# A helical minibinder on a surface-adhesin protein E-like domain

The binder covered a patch of β-strands, the loops around them and the start of a helix, a surface mixing exposed aromatic and aliphatic side chains with charged ones. The target was a surface-adhesin protein E-like domain-containing protein from Betaproteobacteria, and the binder was a helical miniprotein of 65 residues. All structures and effects on binding were computed, with predicted interfaces standing in for measurements.

Target sequence: MVAGLRSRSTGIRVLTLAPLLLCMVTNQALGQTVESPWEKLGDTPALTLYMDRTTLQRDGAIRRVLEMQDLKVPDPDGVMSRRYTNEYDCDNQMHRIGRMTSWAGPQLTGRKVFDISEWGYWRKIPPNGLFTLGFKRLCPPRAGESLSP

Starting binder: EEEEILEELSEEDAEKFRGPLRVLGKKSGEAAKANLRVLAADPEEKKEIEKLMKLVKELFKKKEK

Folding the sequences together gives this model.
């Protein structure tokens, strides 16, 4: 084993890793403020909820948008993040979940766990729930229409 | 079917879950579960959604025999 196969110099591979690290540093050094399209809506002990308002579509009273749940611990299926369509019905104060993809890593990284195209059921948005945050963001209040009993 | 599952619930719960069970029962079991995981993110709703997950799981067991 003297044929230099043990050229522990391995310099090329080590040097290759150094350029990759430099690229990562360069991205940080360019002052990439977190200008991702994901706006934080709220936080729970289990996850952070984001919305991408650049995906907002309006269809009458419907507001259709992408949301992301970034989990702090894996769920029972090993999921650490989810991206899904949320449809808000501003007239009836309801929403439903559409196309959903989930991942084993945070922030939509790693192995895909689920990729579901089937729509869920329409569900009433509670007055102070997690999805109320998106509803308030996308559905304007009606002037004088607080139809409180 | 969903009516057999609903019979074992209180009247309040049966009324609450009848619609969701009907819709989710038309999906694959995987899709129904994944949809409910998204909704369970709300701490205020989590216990109710987890109850619905159990009912959906039982519904698919009955369908497969």
């Amino acid at each position: 084993m003297v044929a230099g196969l043990r050229s522990r110099s391995t310099g090329i591979r080590v040097l290759t890793l150094a350029p990759l690290l430099l690229c990562m540093v360069t991205n940080q050094a360019l002052g990439q403020t977190v200008e991702s399209p994901w706006e934080k809506l709220g936080d729970t002990p289990a996850l952070t909820l984001y919305m991408d308002r650049t995906t907002l579509q309006r269809d009458g009273a419907i507001r259709r948008v992408l949301e992301m749940q970034d989990l702090k611990v894996p769920d029972p299926d090993g999921v650490m993040s989810r991206r899904y369509t949320n449809e808000y019905d501003c007239d009836n104060q309801m929403h439903r979940i559409g196309r959903m993809t989930s991942w084993a890593g945070p922030q939509l990284t790693g192995r895909k766990v689920f990729d579901i195209s089937e729509w869920g059921y329409w569900r009433k948005i509670p007055p102070n729930g997690l999805f109320t945050l998106g509803f308030k963001r996308l559905c304007p209040p009606r002037a004088g229409e607080s139809l409180s009993p | 079917e969903e009516e057999e599952i609903l019979e074992e619930l209180s009247e309040e719960d049966a009324e609450k879950f009848r619609g969701p069970l009907r819709v989710l029962g038309k999906k694959s079991g995987e899709a129904a579960k994944a949809n409910l995981r998204v909704l369970a993110a709300d701490p205020e709703e989590k216990k109710e959604i987890e109850k619905l997950m159990k009912l959906v799981k039982e519904l698919f067991k009955k369908k497969e025999k």

In the starting model, binder helix 2 rested on target Y121. Helix 3 crossed target Y84, I97, M100, F114 and I116, while the following loop and helix 4 reached target R123, G129 and L130.

## The helices around target Y121 and F114

Modeling suggested that, upon V23L/E30D/E48D/L52R, the binder lost much of its affinity. Binder positions 23, 24, 39 and 52 all came off target Y121, and the shorter D30 kept target F114 but lost I116. Binder D48 formed a salt bridge with target R123, but R52 put a positive charge beside that same arginine. Lost aromatic packing and repulsion were plausible causes, though no single replacement could be blamed.

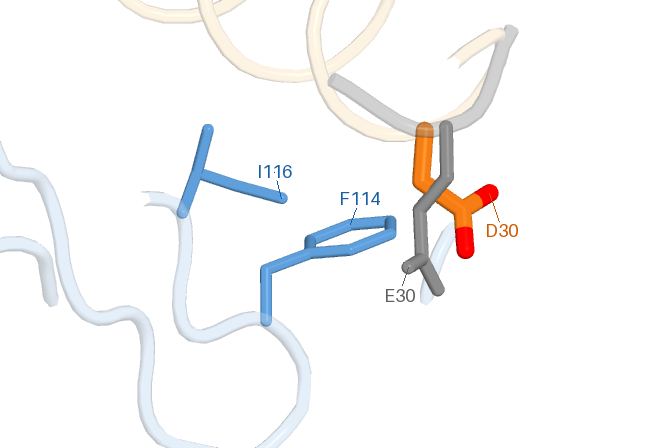
Binder E30D beside target F114 and I116, with the old side chain gray, the new one orange and target residues blue. Each close-up shows one of several predicted models, with close polar atoms joined by dashes; the discussion ignores those that don't recur across predictions.

I called L24R/K33L/E48L/I49M a heavy loser for predicted binding against the starting design. Binder R24 gave up the leucine's contact with target Y121, and P20 and V23 left that ring too. Binder L33 could not keep the salt bridge to target D77, L48 found no lasting partner, and M49 settled against target R123. New contacts from binder residues 16 to 18 suggested that helix 2 sat differently, apparently without making up for the losses.

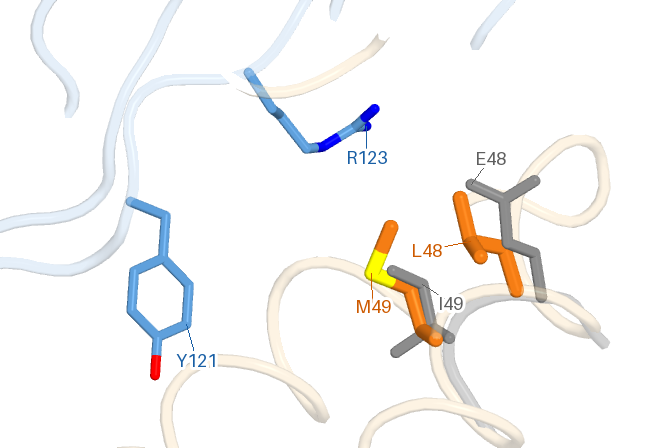
Binder I49M and E48L near target Y121 and R123.

## Helix 3 across the strands

With A34G in place, the binder appeared to match the starting design in predicted affinity. Removing the methyl group cost the contact with target F114 and left glycine only grazing M100 and I116. Binder S28 and N35 gained hydrogen bonds to the target's E118–G120 loop, perhaps offsetting thinner packing along helix 3. Ties were not carried forward.

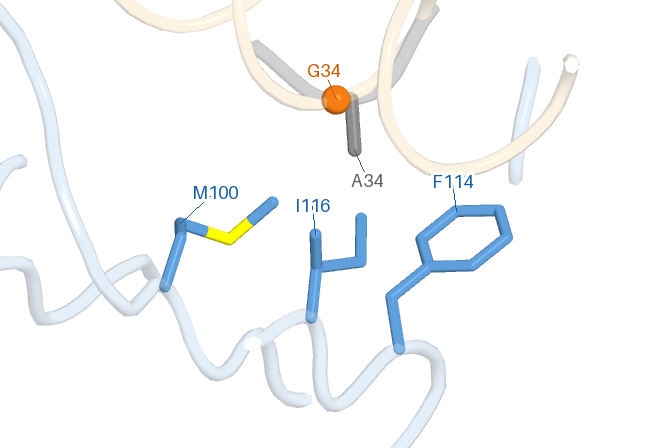
Binder A34G with target M100, F114 and I116.

I logged L39V, and predicted affinity was maintained. The smaller valine still met target I97 and R123 but no longer reached Y121. Binder L36 picked up that tyrosine, which may explain why shortening this hydrophobic side chain was tolerated.

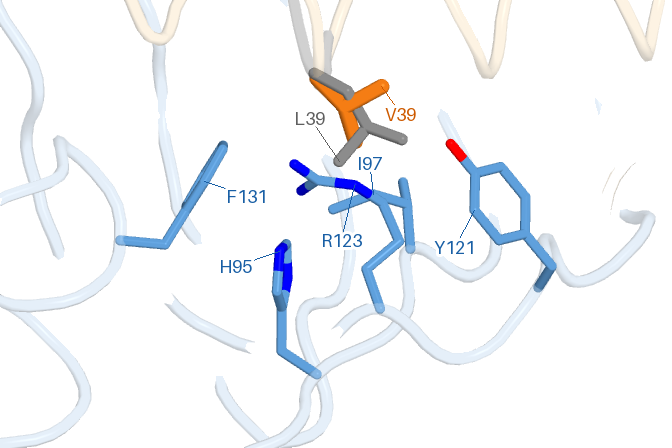
Binder L39V among target H95, I97, Y121, R123 and F131.

Swapped into the starting design, V23T/K27Q/E30K/K33L did not appreciably alter modeled binding. Binder T23 stayed on target Y121, and Q27 kept both the contact with target E118 and the hydrogen bond to the W119 backbone. Binder K30 held target F114 but lost I116, while L33 let go of D77 and F114. The salt bridge from position 33 therefore looked dispensable, at least in this combination.

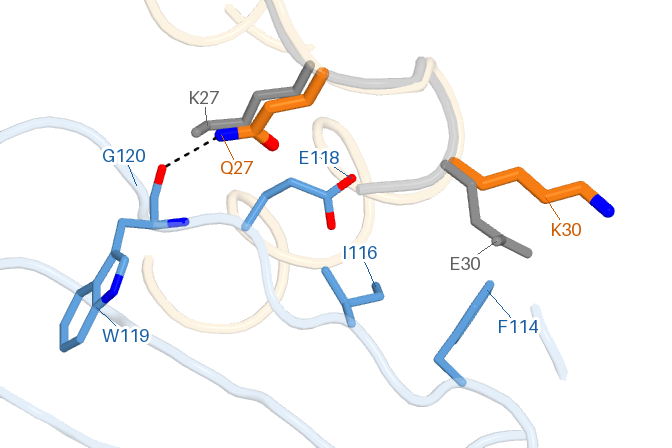
Binder K27Q and E30K beside target F114, I116, E118, W119 and G120.

## Helix 3 and the turn into helix 4

Carrying P43N, the modeled complex appeared far less stable than the starting one. The binder's proline had rested on target T44; asparagine met A46 instead, and the whole binder shifted. Helix 3 found new contacts, but binder P20 and L24 lost target Y121. I inferred that a rigid proline at the start of helix 4 helped set the register of distant parts of the interface.

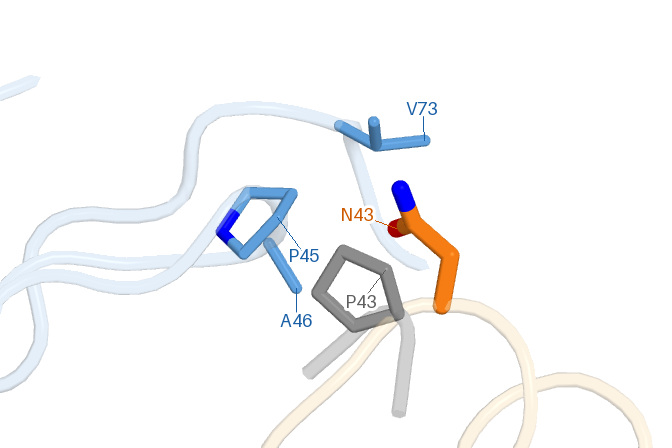
Binder P43N near target P45, A46 and V73, with the old binder laid onto the new pose.

Upon P20N/E30D/A41R/I49E, modeling suggested a large loss of affinity. The original binder residues had touched target Y121 (P20), F114 and I116 (E30), and L47 (A41), with I49 at the fringe of Y121 and R123. The variant could not be placed reliably on the target, so there were no new contacts to interpret. Making three nonpolar positions polar or charged may have contributed.

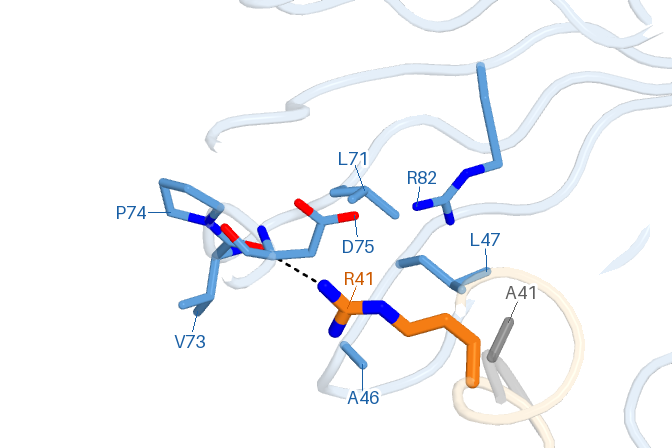
Binder A41R with target A46, L47, L71, V73, P74, D75 and R82.

I judged V38H a loser for predicted binding, by a wide margin. The binder's valine had nestled among target Y84, I97 and M100, its backbone hydrogen-bonded to Q69. Histidine kept all of these and added target F131, but binder L39 lost target I97 and binder P43 lost target T44. A larger, more polar ring probably suited this hydrophobic site poorly, despite touching more of it.

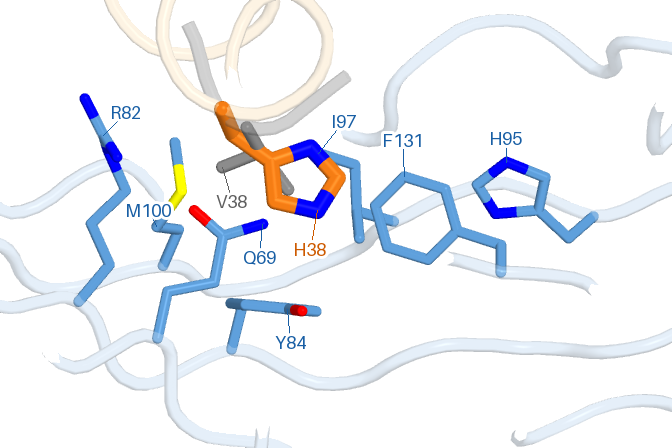
Binder V38H among target Q69, R82, Y84, H95, I97, M100 and F131.

With V23T/A31S/K33E/A34G in place, the binder appeared in the model to equal the starting design, still the best design so far. Binder T23 again held target Y121, and S31 kept alanine's contacts with target I116 and E118 while adding a hydrogen bond to the latter. Binder E33, now the same charge as target D77, disengaged, and G34 lost target F114. Small polar gains may have balanced these losses.

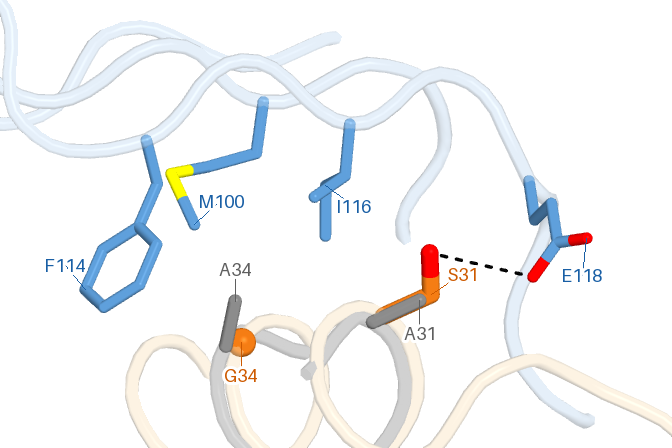
Binder A31S and A34G against target M100, F114, I116 and E118.

## The loop at target W119 and the helices before it

I logged K27N, and predicted affinity improved. In the binder loop between helices 2 and 3, asparagine did what lysine had done, lying against target E118 and hydrogen-bonding to the W119 backbone. The contacts thus did not explain the gain, although a shorter side chain may give up less freedom in making the same bond. This variant became the best design so far.

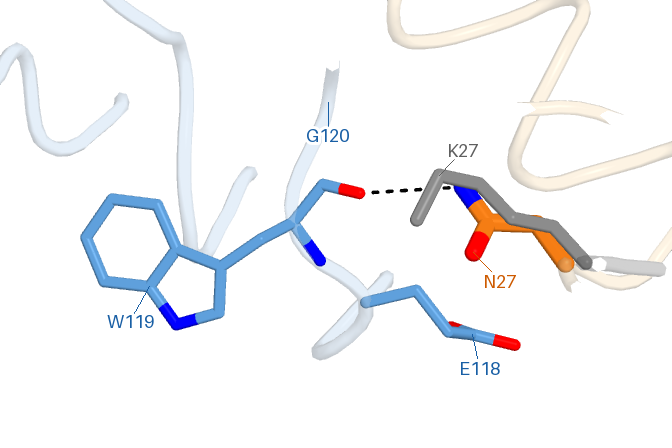
Binder K27N beside target E118, W119 and G120.

Introduced into the K27N design, E7K left computed binding about the same. Neither glutamate nor lysine at this helix 1 position engaged the target, consistent with the charge reversal having little effect. It was not kept.

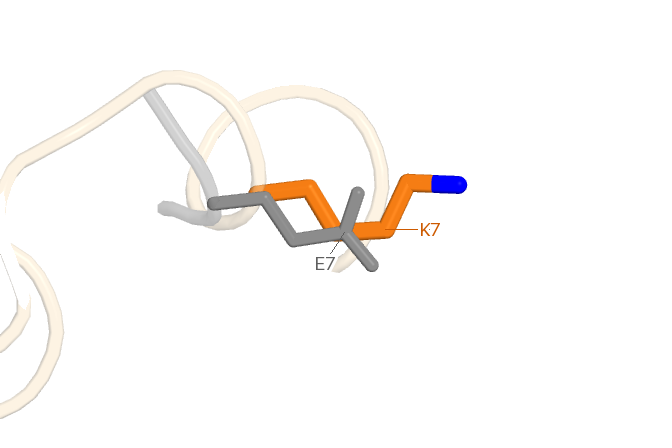
Binder E7K, with no target residue close enough to draw.

Carrying E11P, the complex was predicted to be about as stable as the best design so far. This helix 2 position lay off the interface before and after. Proline can disrupt a helix, but here it seemed tolerated without offering anything to carry forward.

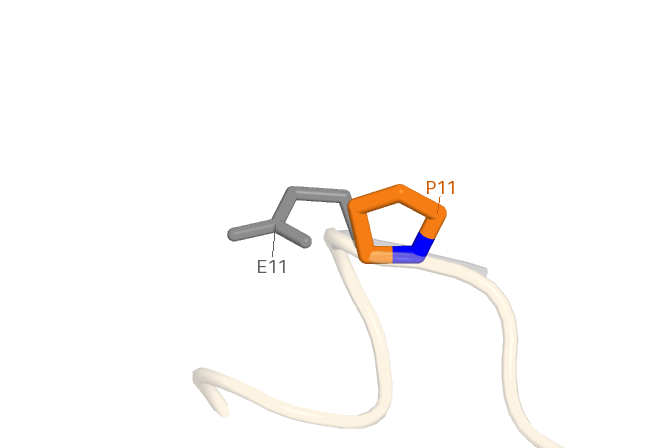
Binder E11P, with no target residue within drawing range.

## Helix 2 and target G120–W122

Modeling suggested that, upon P20Y, affinity fell sharply below that of the K27N design. The compact proline had sat against target Y121, whereas the new tyrosine made no persistent contact. Binder L24, L39 and L52 also lost Y121, while D42 and E44 gained contacts around target P126–F131. The bulky ring probably could not fit within the cluster around Y121.

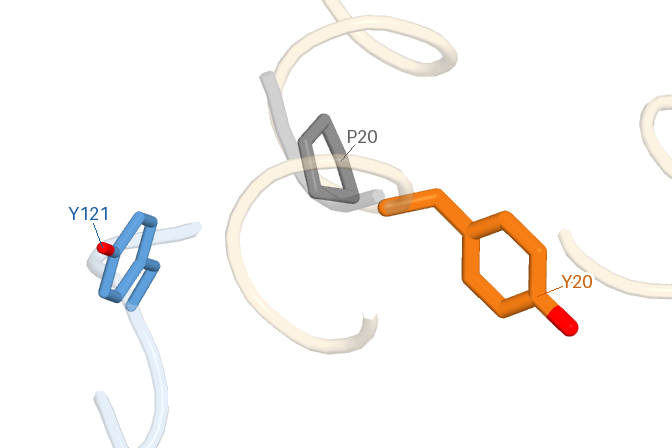
Binder P20Y near target Y121.

I called G19D/L24Y/G29P/E45S a winner for predicted binding over the K27N design. Binder Y24 kept target Y121 and extended onto G120, as did V23, and the previously unengaged position 19 now brushed target Y121 and W122. Binder P29, like the glycine before it, made no steady contact, though it might have stiffened the start of helix 3. Binder S45 traded a salt bridge with target R123 for a hydrogen bond and lost P126. Broader packing around Y121 was a plausible reason for the gain, but no replacement was tested alone. All four joined K27N in the best design so far.

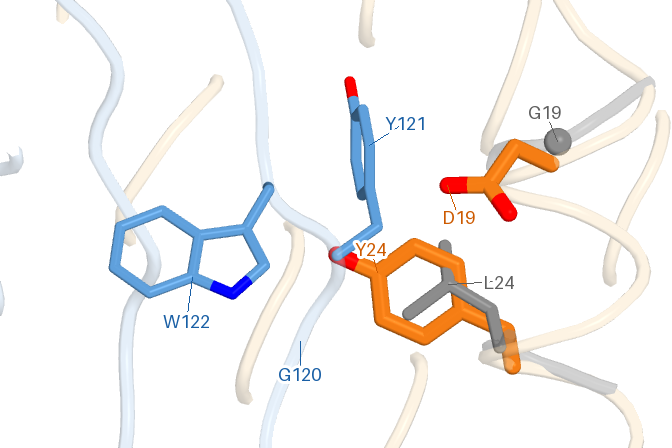
Binder L24Y and G19D beside target G120, Y121 and W122.

## The charged edge at target D77 and R82

With A41D in place, the binder appeared to match this new best design in computed affinity. Alanine, at the end of helix 3, had only skimmed target L47, Q69, R82 and L130, and aspartate formed a salt bridge with R82. Binder R37, however, lost its bridge to target D77, so one ion pair may simply have replaced another. Alanine stayed.

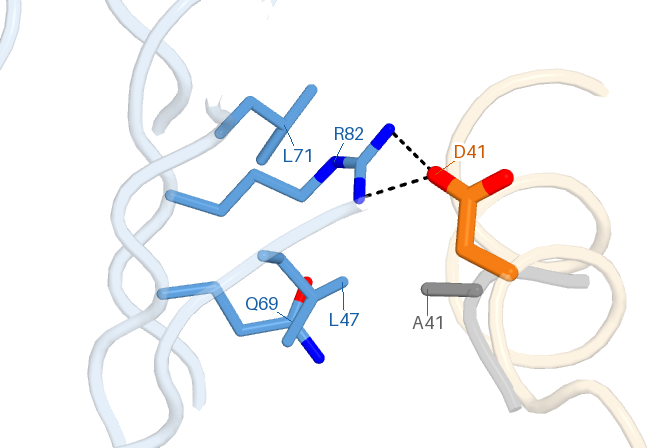
Binder A41D near target L47, Q69, L71 and R82.

I logged K33P/R37Q/E44D/I49V, and predicted affinity worsened against the best design so far. Both salt bridges to target D77 vanished, as binder P33 disengaged and Q37 only grazed target D75 and R82. Binder D44 loosened from target G129, V49 lost its marginal contacts, and E30 left target F114 and I116. Losing both bridges, or placing proline inside helix 3, could have been responsible; the variant did not separate these effects.

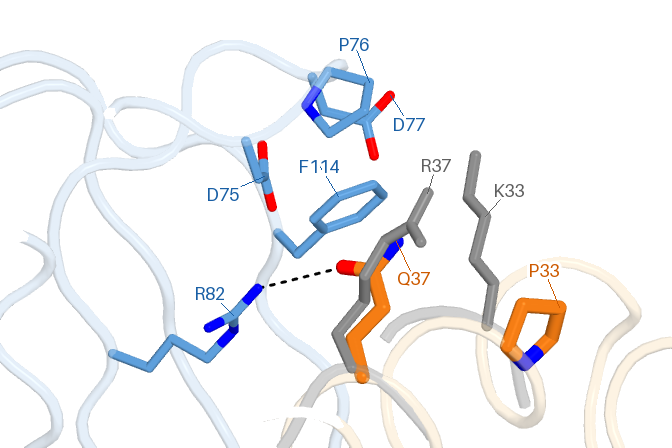
Binder R37Q and K33P beside target D75, P76, D77, R82 and F114.

## The whole interface

The best design overall carried G19D/L24Y/K27N/G29P/E45S. It was predicted to bind better than the starting design, with a confidently modeled interface.

Final binder: EEEEILEELSEEDAEKFRDPLRVYGKNSPEAAKANLRVLAADPESKKEIEKLMKLVKELFKKKEK

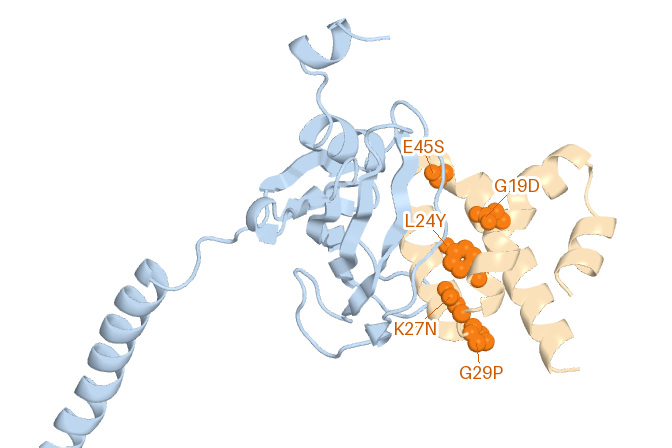
The final complex, with the target pale blue, the binder pale orange and side chains that differ from the start as orange spheres.

The predictions favored a binder that enclosed target Y121 with P20, V23, Y24, L39 and L52. Threonine at 23 and valine at 39 were tolerated, but every variant that lost several contacts with this ring fared much worse. On the strands, they favored a small aliphatic side chain at binder 38 against target Y84 and I97. They also favored asparagine at binder 27 beside the target W119 backbone, and proline at binder 43. Binder N35 and D42 hydrogen-bonded to the target backbone at I97 and L130, but were never varied.

Binder positions 30, 31, 33, 34 and 41 each accepted some change, and the K33 salt bridge looked expendable while R37 remained. The clearest things to avoid were a bulky ring at 20, histidine at 38 and asparagine at 43. Less certainly, because the evidence came from combined replacements, the predictions disfavored arginine at 24 or 52, proline at 33, and removing both positive partners of target D77.